# Swap by swap: a minibinder for a CoA-binding domain-containing protein

The target is a CoA-binding domain-containing protein from Ustilaginomycotina.

Target sequence, possibly a single domain: MANAHINTALDSFFNASKYAVVGASKDPSKFGNKVLKWYQTNHLDATPIHPKEAEIENIRTQRDVAHFLDTAGTTADKIAISVVTPPKISLAVVQKGLQEQGIATFWLQPGAEDADLISWVKSQPNAIQERIIYGGPCILVSGRQLAADKGKL

Starting minibinder: SSKEKMIEEQMEKLSNALLDKIDKAYKSGKISKETAKILKLEAKFMAEWFKEQVEESDDEDYEEVYNNYQQRVQMLKEKLEEYAKEKSQ

The predicted pose of the binder on its target:
């Protein structure tokens, strides 16, 4: 069931040593900023990913996941990524990250996924489905409690 | 634009109906205060996210954004119903 896969994905997510936020924003009113700040408040090492900004919230940005991987100083299987982008961008990032780049886990914020993305996830092997958090949990609402439950905090 | 404003008003109606449904479930004892708080925050953040998406989209994309929002509202309603069933058992 999707709940069992998502619980396993939460274990994988909080086992990561480095994080990134795809769709990070310098605008404090936007969710890409709020999610990045959630990591900062909880003392987790998160890098903003943005195609144009040089710096967000006093952190050097990386222009995409590939560039982040080149500079992260750890392996992709120790990296987990929050996704705060429109669904078509989210699908492309998740597909490449899971199928080609070896990223441990993606956490899709509510609204970053759509029916097409969810269908794609459900059509994948269990090993892929266990690396994606989707369908409702918001890191801003439940992330601290879930992190504590998984021994990260 | 008038199309943007109309879509935002339609989304606001869905959001208010969902928040009302959560409140009614709490007041009738079907879910705990803590569960209601979590679901209301998720619903409010989701509505703000979709408003952001509409404001950043072209007119031709508004229907797609609205349809996705409807699906996410339905998912939250199902989550609410699941919590209510668990408490009643």
């Amino acid at each position: 069931m999707a709940n069992a896969h998502i619980n396993t994905a939460l274990d994988s997510f909080f086992n990561a040593s480095k994080y990134a936020v795809v769709g990070a924003s310098k605008d404090p009113s936007k969710f890409g900023n709020k999610v990045l700040k959630w990591y900062q408040t909880n003392h987790l090492d998160a890098t903003p990913i943005h195609p144009k900004e040089a710096e967000i919230e006093n952190i050097r940005t990386q222009r995409d996941v590939a560039h982040f991987l080149d500079t992260a100083g750890t392996t992709a299987d120790k990296i987990a990524i929050s996704v705060v982008t429109p669904p078509k961008i989210s699908l492309a990032v998740v597909q490449k990250g899971l199928q080609e780049q070896g990223i441990a886990t993606f956490w899709l914020q509510p609204g970053a996924e759509d029916a097409d993305l969810i269908s794609w996830v459900k059509s994948q092997p269990n090993a892929i489905q266990e690396r994606i958090i989707y369908g409702g949990p918001c890191i801003l609402v439940s992330g601290r409690q879930l992190a504590a439950d998984k021994g990260k905090l | 634009s008038s199309k943007e404003k109309m879509i935002e008003e339609q989304m606001e109606k869905l959001s208010n109906a969902l928040l009302d449904k959560i409140d009614k479930a709490y007041k009738s004892g079907k879910i705990s205060k803590e569960t209601a708080k979590i679901l209301k925050l998720e619903a409010k953040f989701m509505a703000e996210w979709f408003k952001e998406q509409v404001e950043e989209s072209d007119d031709e994309d508004y229907e797609e954004v609205y349809n996705n929002y409807q699906q996410r509202v339905q998912m939250l309603k199902e989550k609410l119903e699941e919590y209510a069933k668990e408490k009643s058992q």

All structures and outcomes described here are computed predictions, not laboratory measurements.

## Step 1: E48->W

Swapping E48 in the binder's second helix for tryptophan sharply reduces predicted binding. The glutamate rests against target F31 and forms a salt bridge with target K34. Tryptophan touches both residues, but has no charge to pair with the lysine.

This swap changes charge and size at once, so it cannot show that the salt bridge matters. The large double ring may simply be hard to accommodate. The starting sequence remains the working design.

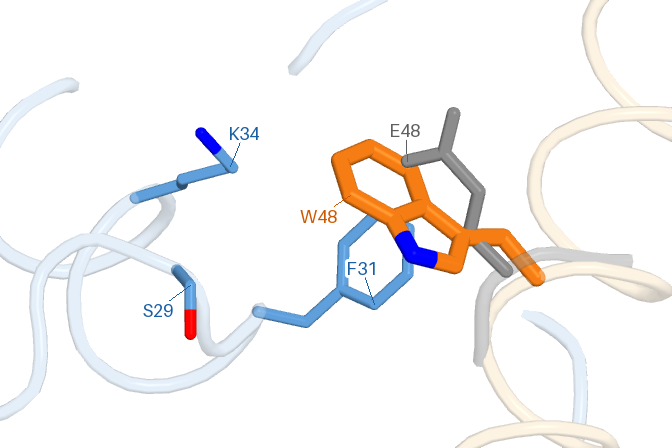
E48->W beside target S29, F31 and K34, with the old side chain in gray, the new one in orange and target residues in blue. Here and below, any dashes link polar atoms that lie close in one sampled model; the description keeps to bonds found in a majority of the models.

## Step 2: E52->Y

One turn along helix 2, E52->Y ranks far worse than the working design. The glutamate lies against target K30, a sensible neighbor for a negative side chain. The tyrosine cannot be placed reliably, so there are no new contacts to explain the drop. E52 stays.

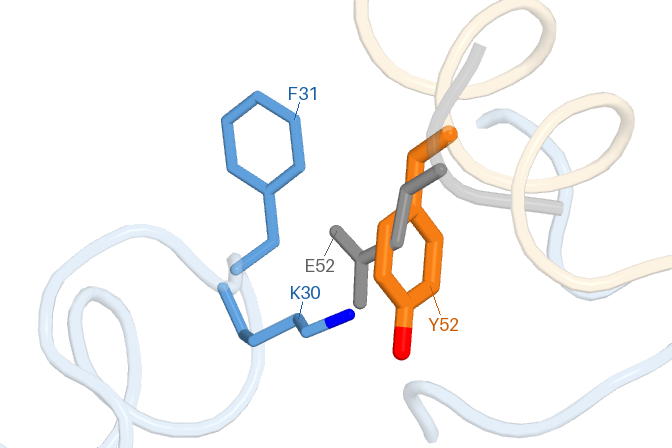
E52->Y with target K30 and F31.

## Step 3: N68->S

In the binder's third helix, N68->S reduces predicted binding. Asparagine hydrogen-bonds to the backbone of target E113 and leans on target D114. Serine is also polar, but it is shorter and makes no lasting contact. It probably lacks the reach for this target loop, and the working design keeps N68.

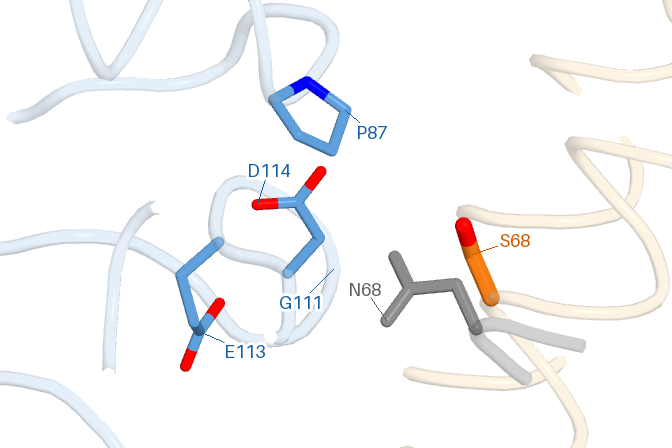
N68->S near target P87, G111, E113 and D114.

## Step 4: K79->R

Predicted binding is greatly improved by K79->R, farther along helix 3. The lysine only grazes target G136, whereas arginine settles against it. Glycine has no side chain to shield its backbone, which may suit arginine's flat tip and its hydrogen-bond donors.

Elsewhere, binder R72 loses its salt bridge with target E113, so the gain comes despite one charge pair breaking. R79 joins the working design.

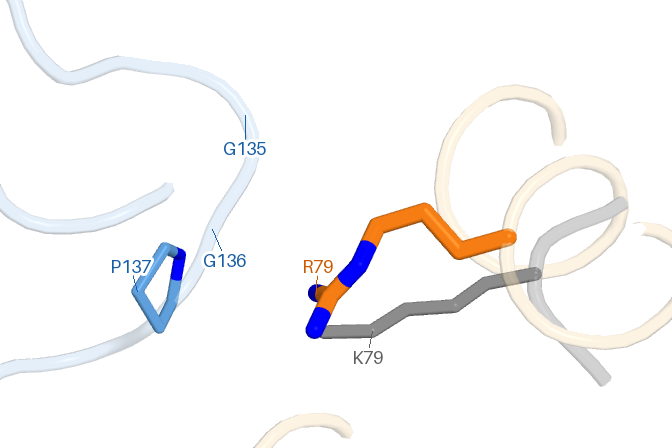
K79->R alongside target G135, G136 and P137.

## Step 5: M46->V

Back in helix 2, M46->V ranks much worse. Locally the result is surprising: methionine just brushes target P110, and valine makes fuller contact with it.

The cost may lie on helix 3. Binder N68 loses its hydrogen bond to target E113 and its contact with target D114. Binder R72 regains its salt bridge to E113 but no longer nestles against that residue. A short, branched valine may alter how the two helices sit together on the target. M46 is retained.

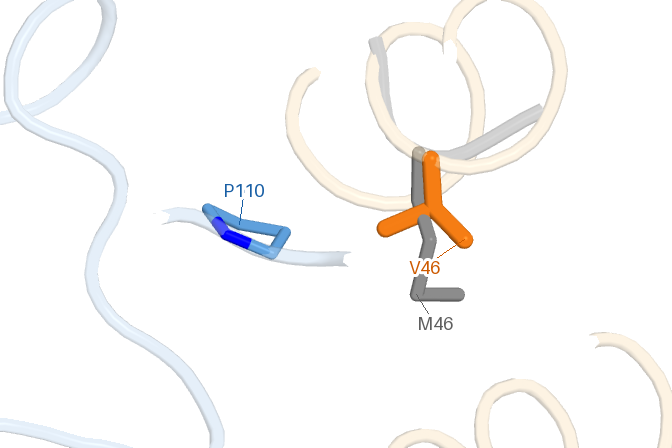
M46->V next to target P110.

## Step 6: E42->F

Putting phenylalanine in place of E42 in helix 2 causes a large reduction in predicted binding. In the working design, the glutamate touches target P137, C138 and V141 and hydrogen-bonds to the backbone of C138. The ring keeps P137 and C138 and adds target P110 and G136, but gives up V141 and the hydrogen bond. Binder M75 also parts from target I118.

Touching more of the target is no guarantee of a better fit. This stretch of backbone seems to prefer a polar partner, and E42 stays.

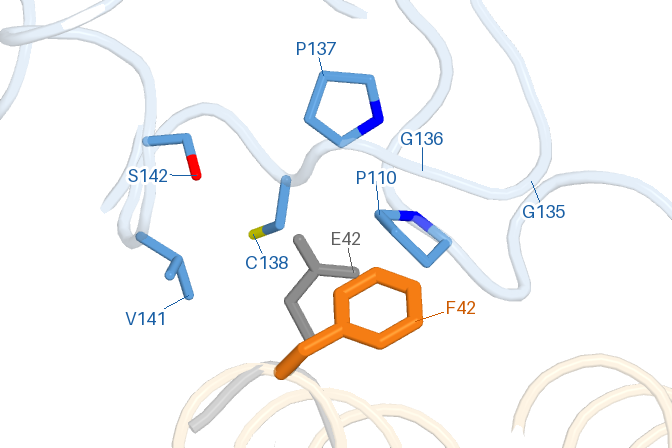
E42->F among target P110, G135, G136, P137, C138, V141 and S142.

## Step 7: E48->V

With E48->V in helix 2, predicted binding is essentially unchanged. Valine keeps the contact with target F31 and drops the salt bridge to target K34. That charge pair therefore looks dispensable, which points to bulk as the likelier problem with tryptophan in step 1. The swap is not carried forward.

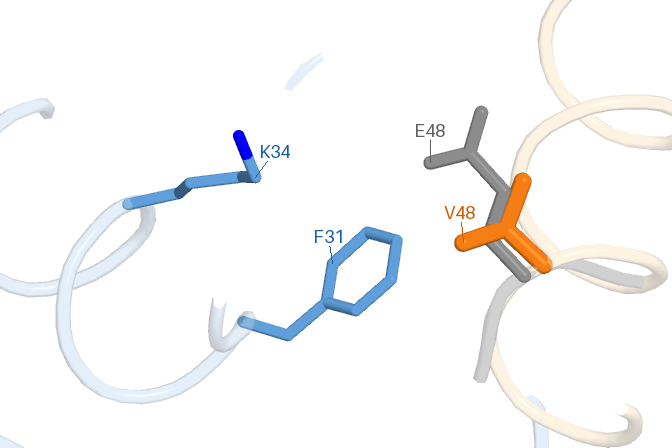
E48->V with target F31 and K34.

## Step 8: E42->L

The design ranks far worse when E42 in helix 2 becomes leucine. Glutamate's close contacts and its bond to the target C138 backbone give way to glancing touches on target P110, G136, C138 and V141. On helix 3, binder R72 slips off target E113 and binder M75 off target I118.

An aromatic and an aliphatic side chain have now both fared poorly here. Each also disturbs M75, suggesting that the glutamate, which is kept, helps seat more than its own helix.

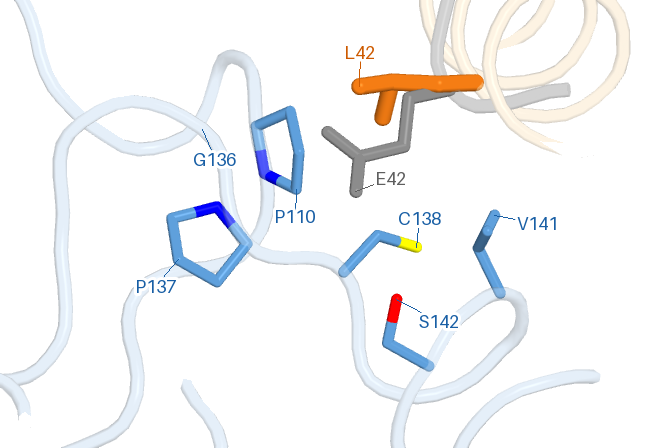
E42->L surrounded by target P110, G136, P137, C138, V141 and S142.

## Step 9: E52->Y

The helix 2 swap E52->Y returns, now with R79 present, and predicted binding is again strongly reduced. Glutamate sits against target K30 as before, while the tyrosine's position remains uncertain. The outcome holds in both backgrounds, though its structural cause is unresolved. The working design keeps E52.

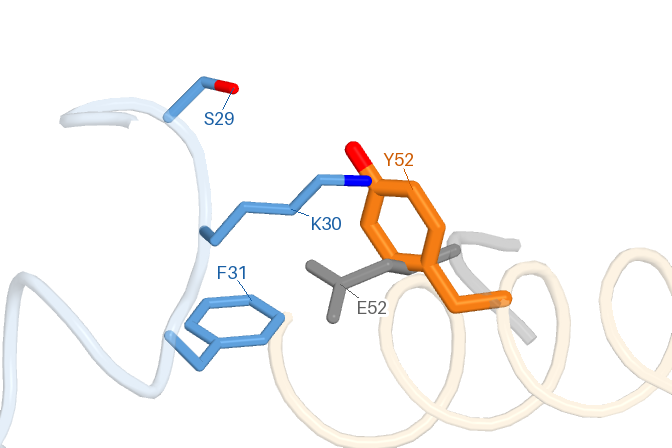
E52->Y near target S29, K30 and F31.

## Step 10: F50->Y

F50->Y adds a single hydroxyl to a ring in helix 2, and the design ranks much worse. Both rings lie against target G111. The differences appear on helix 3, where binder N68 loses its hydrogen bond to the backbone of target E113 and binder R72 recovers its salt bridge with that residue.

The same exchange accompanied M46->V. One reading is that the hydroxyl needs room and nudges helix 3 into a less favorable position. F50 stays.

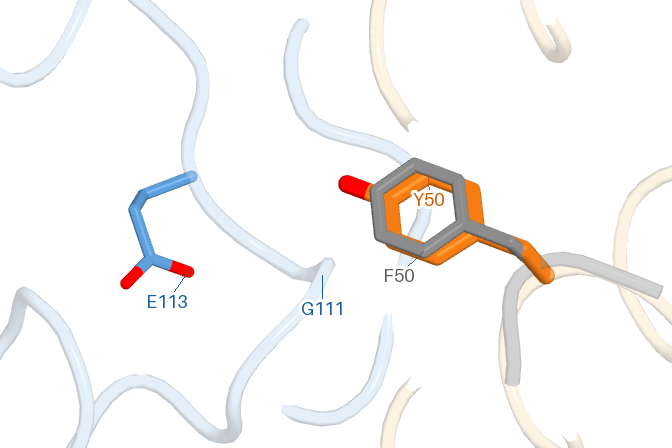
F50->Y beside target G111 and E113.

## Step 11: W49->F

Trading W49 in helix 2 for phenylalanine improves predicted binding. Tryptophan contacts target F31, V84, T85 and G111 and hydrogen-bonds to the G111 backbone. Phenylalanine keeps F31, V84 and G111, leaves T85, and picks up target Q109 and A112.

The new ring cannot make that hydrogen bond, but binder Q53, a turn away, now bonds to the backbone of target G111. Plausibly the smaller ring fits more comfortably while its neighbor takes over the polar job. The working design now carries F49 and R79.

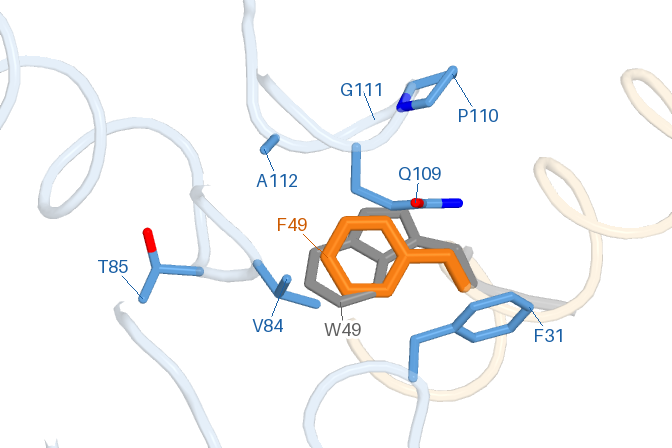
W49->F amid target F31, V84, T85, Q109, P110, G111 and A112.

## Step 12: E81->Q

Near the end of helix 3, E81->Q leaves the ranking about where it was. Neither side chain has a persistent contact with the target, so removing the charge probably changes little at the interface. The swap is not adopted.

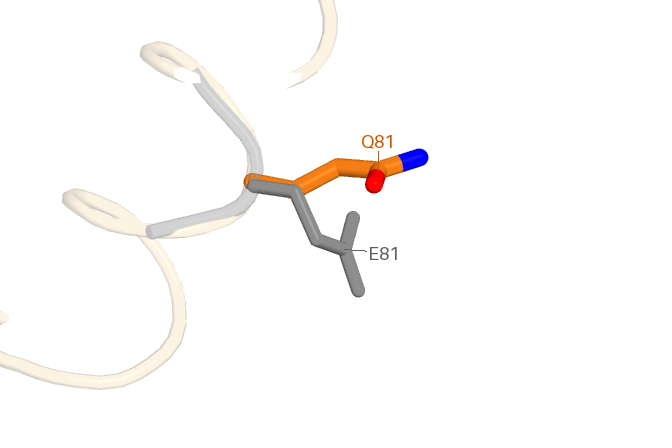
E81->Q, with no target residue near enough to draw.

## Step 13: E48->Q

Predicted binding hardly moves with E48->Q in helix 2. Glutamine has nearly the shape of glutamate without its charge, and it stays against target F31 while the salt bridge to target K34 disappears. This is cleaner evidence than valine gave that the bridge adds little. With no gain, E48 remains.

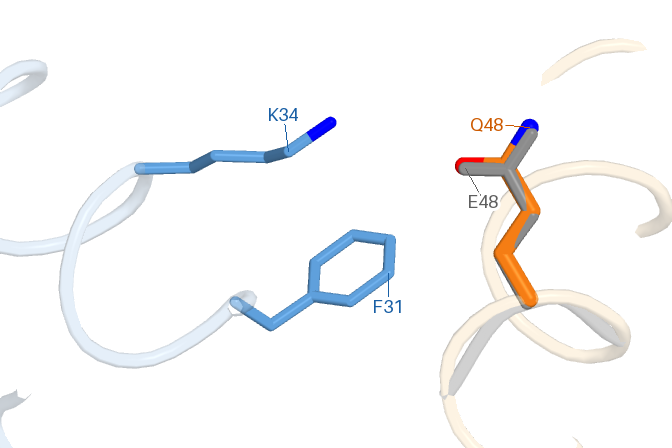
E48->Q next to target F31 and K34.

## Step 14: F50->T

Threonine in place of F50 in helix 2 ranks worse. The phenylalanine covers target G111, while the small polar replacement has no stable hold on the target.

Other contacts shift as well. Binder E42 moves to target G136, giving up target P137 and C138, hydrogen bond included. Binder F45 gains target C138, and binder F49 gains target T85. This step alone cannot separate the local loss from the wider rearrangement. F50 is kept.

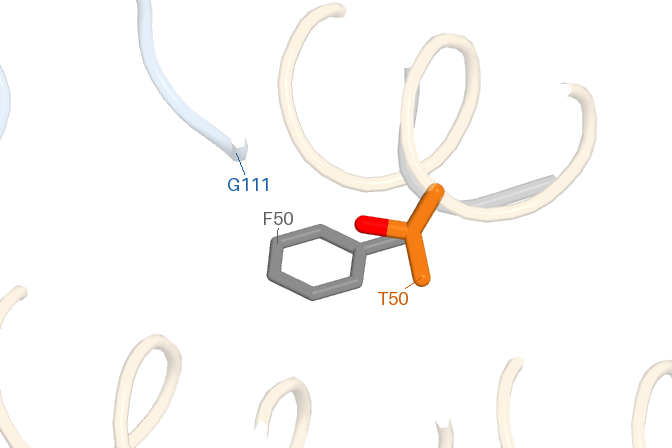
F50->T with target G111.

## Step 15: F50->I

At the same position, F50->I ranks about level with the working design. Isoleucine preserves the contact with target G111. Binder F49 gains target T85, binder Q53 gains target P86, and binder E42 shifts as it did with threonine, again losing its bond to target C138.

That shift is tolerated here, so threonine's cost more likely comes from leaving G111 uncovered. It also suggests that the missing hydrogen bond alone does not explain the drops at binder position 42. The working design stays as it is.

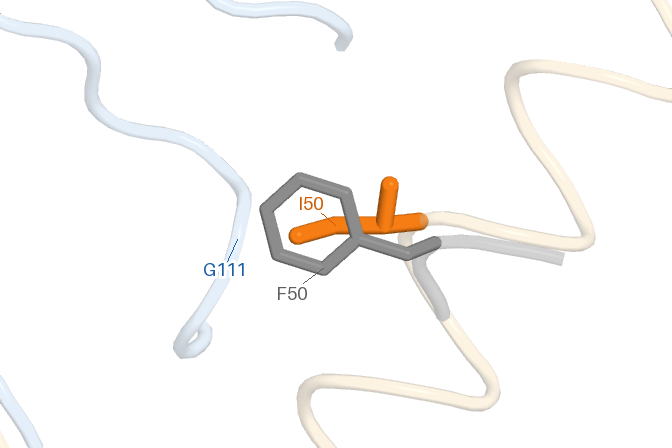
F50->I beside target G111.

## Step 16: Y83->A

Trimming Y83 to alanine, late in helix 3, leaves predicted binding roughly unchanged. Neither residue keeps in contact with the target, which probably explains why losing a whole ring matters so little. Y83 is retained.

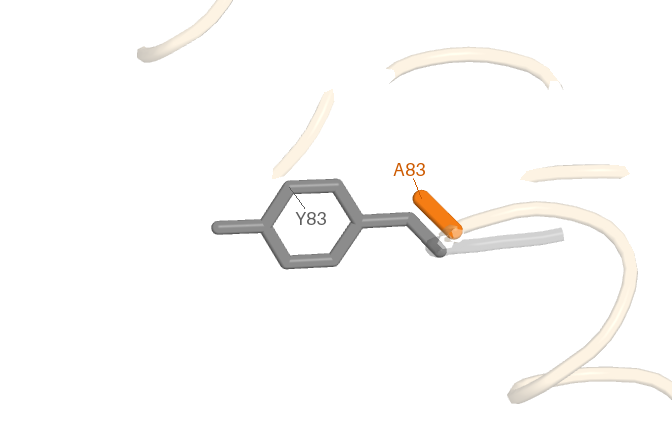
Y83->A, with no target residue in drawing range.

## The final design

The best design carries K79->R and W49->F. It ranks far better than the start, and its interface is predicted with confidence.

Final sequence: SSKEKMIEEQMEKLSNALLDKIDKAYKSGKISKETAKILKLEAKFMAEFFKEQVEESDDEDYEEVYNNYQQRVQMLKERLEEYAKEKSQ

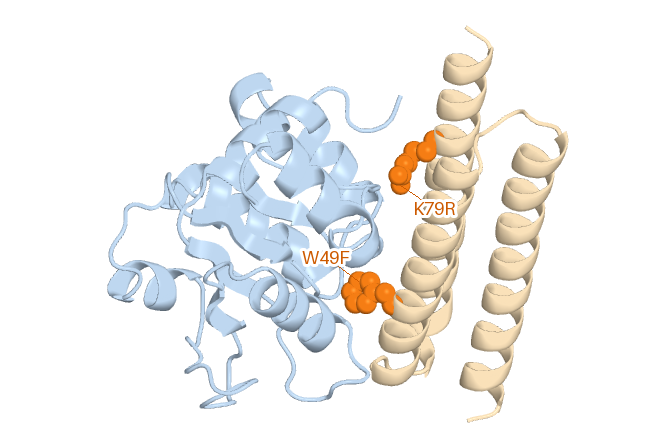
The whole final complex, with the target in pale blue, the binder in pale orange and the side chains that differ from the start as orange spheres.

## What this target wants from a binder

The predictions favor a hydrophobic stripe along binder helix 2. Binder I38, L41 and F45, none of them varied, gather around target V141, with F45 also reaching target F31 and L140. At binder position 49, phenylalanine ranks above tryptophan. Position 50 suits a hydrophobic side chain that reaches target G111, either phenylalanine or isoleucine, and position 46 prefers methionine to valine beside target P110.

Around that stripe, the predictions favor polar side chains long enough to meet the target's backbone. In the final model, binder E42 hydrogen-bonds to target C138, Q53 to target G111, N68 to target E113, R79 to target G135 and E82 to target M1. Swaps directly support glutamate at 42, asparagine at 68 and arginine at 79. Salt bridges look less important where they were lost: binder position 48 accepts valine or glutamine, and the best design does without the bridge from binder R72. The one between binder E56 and target K30 is untested.

The binder swaps that the predictions argue against are phenylalanine or leucine at 42, valine at 46, tryptophan at 48, tyrosine at 50 or 52, threonine at 50 and serine at 68. Several of these disturb contacts on the neighboring helix, so judge each swap across the whole interface.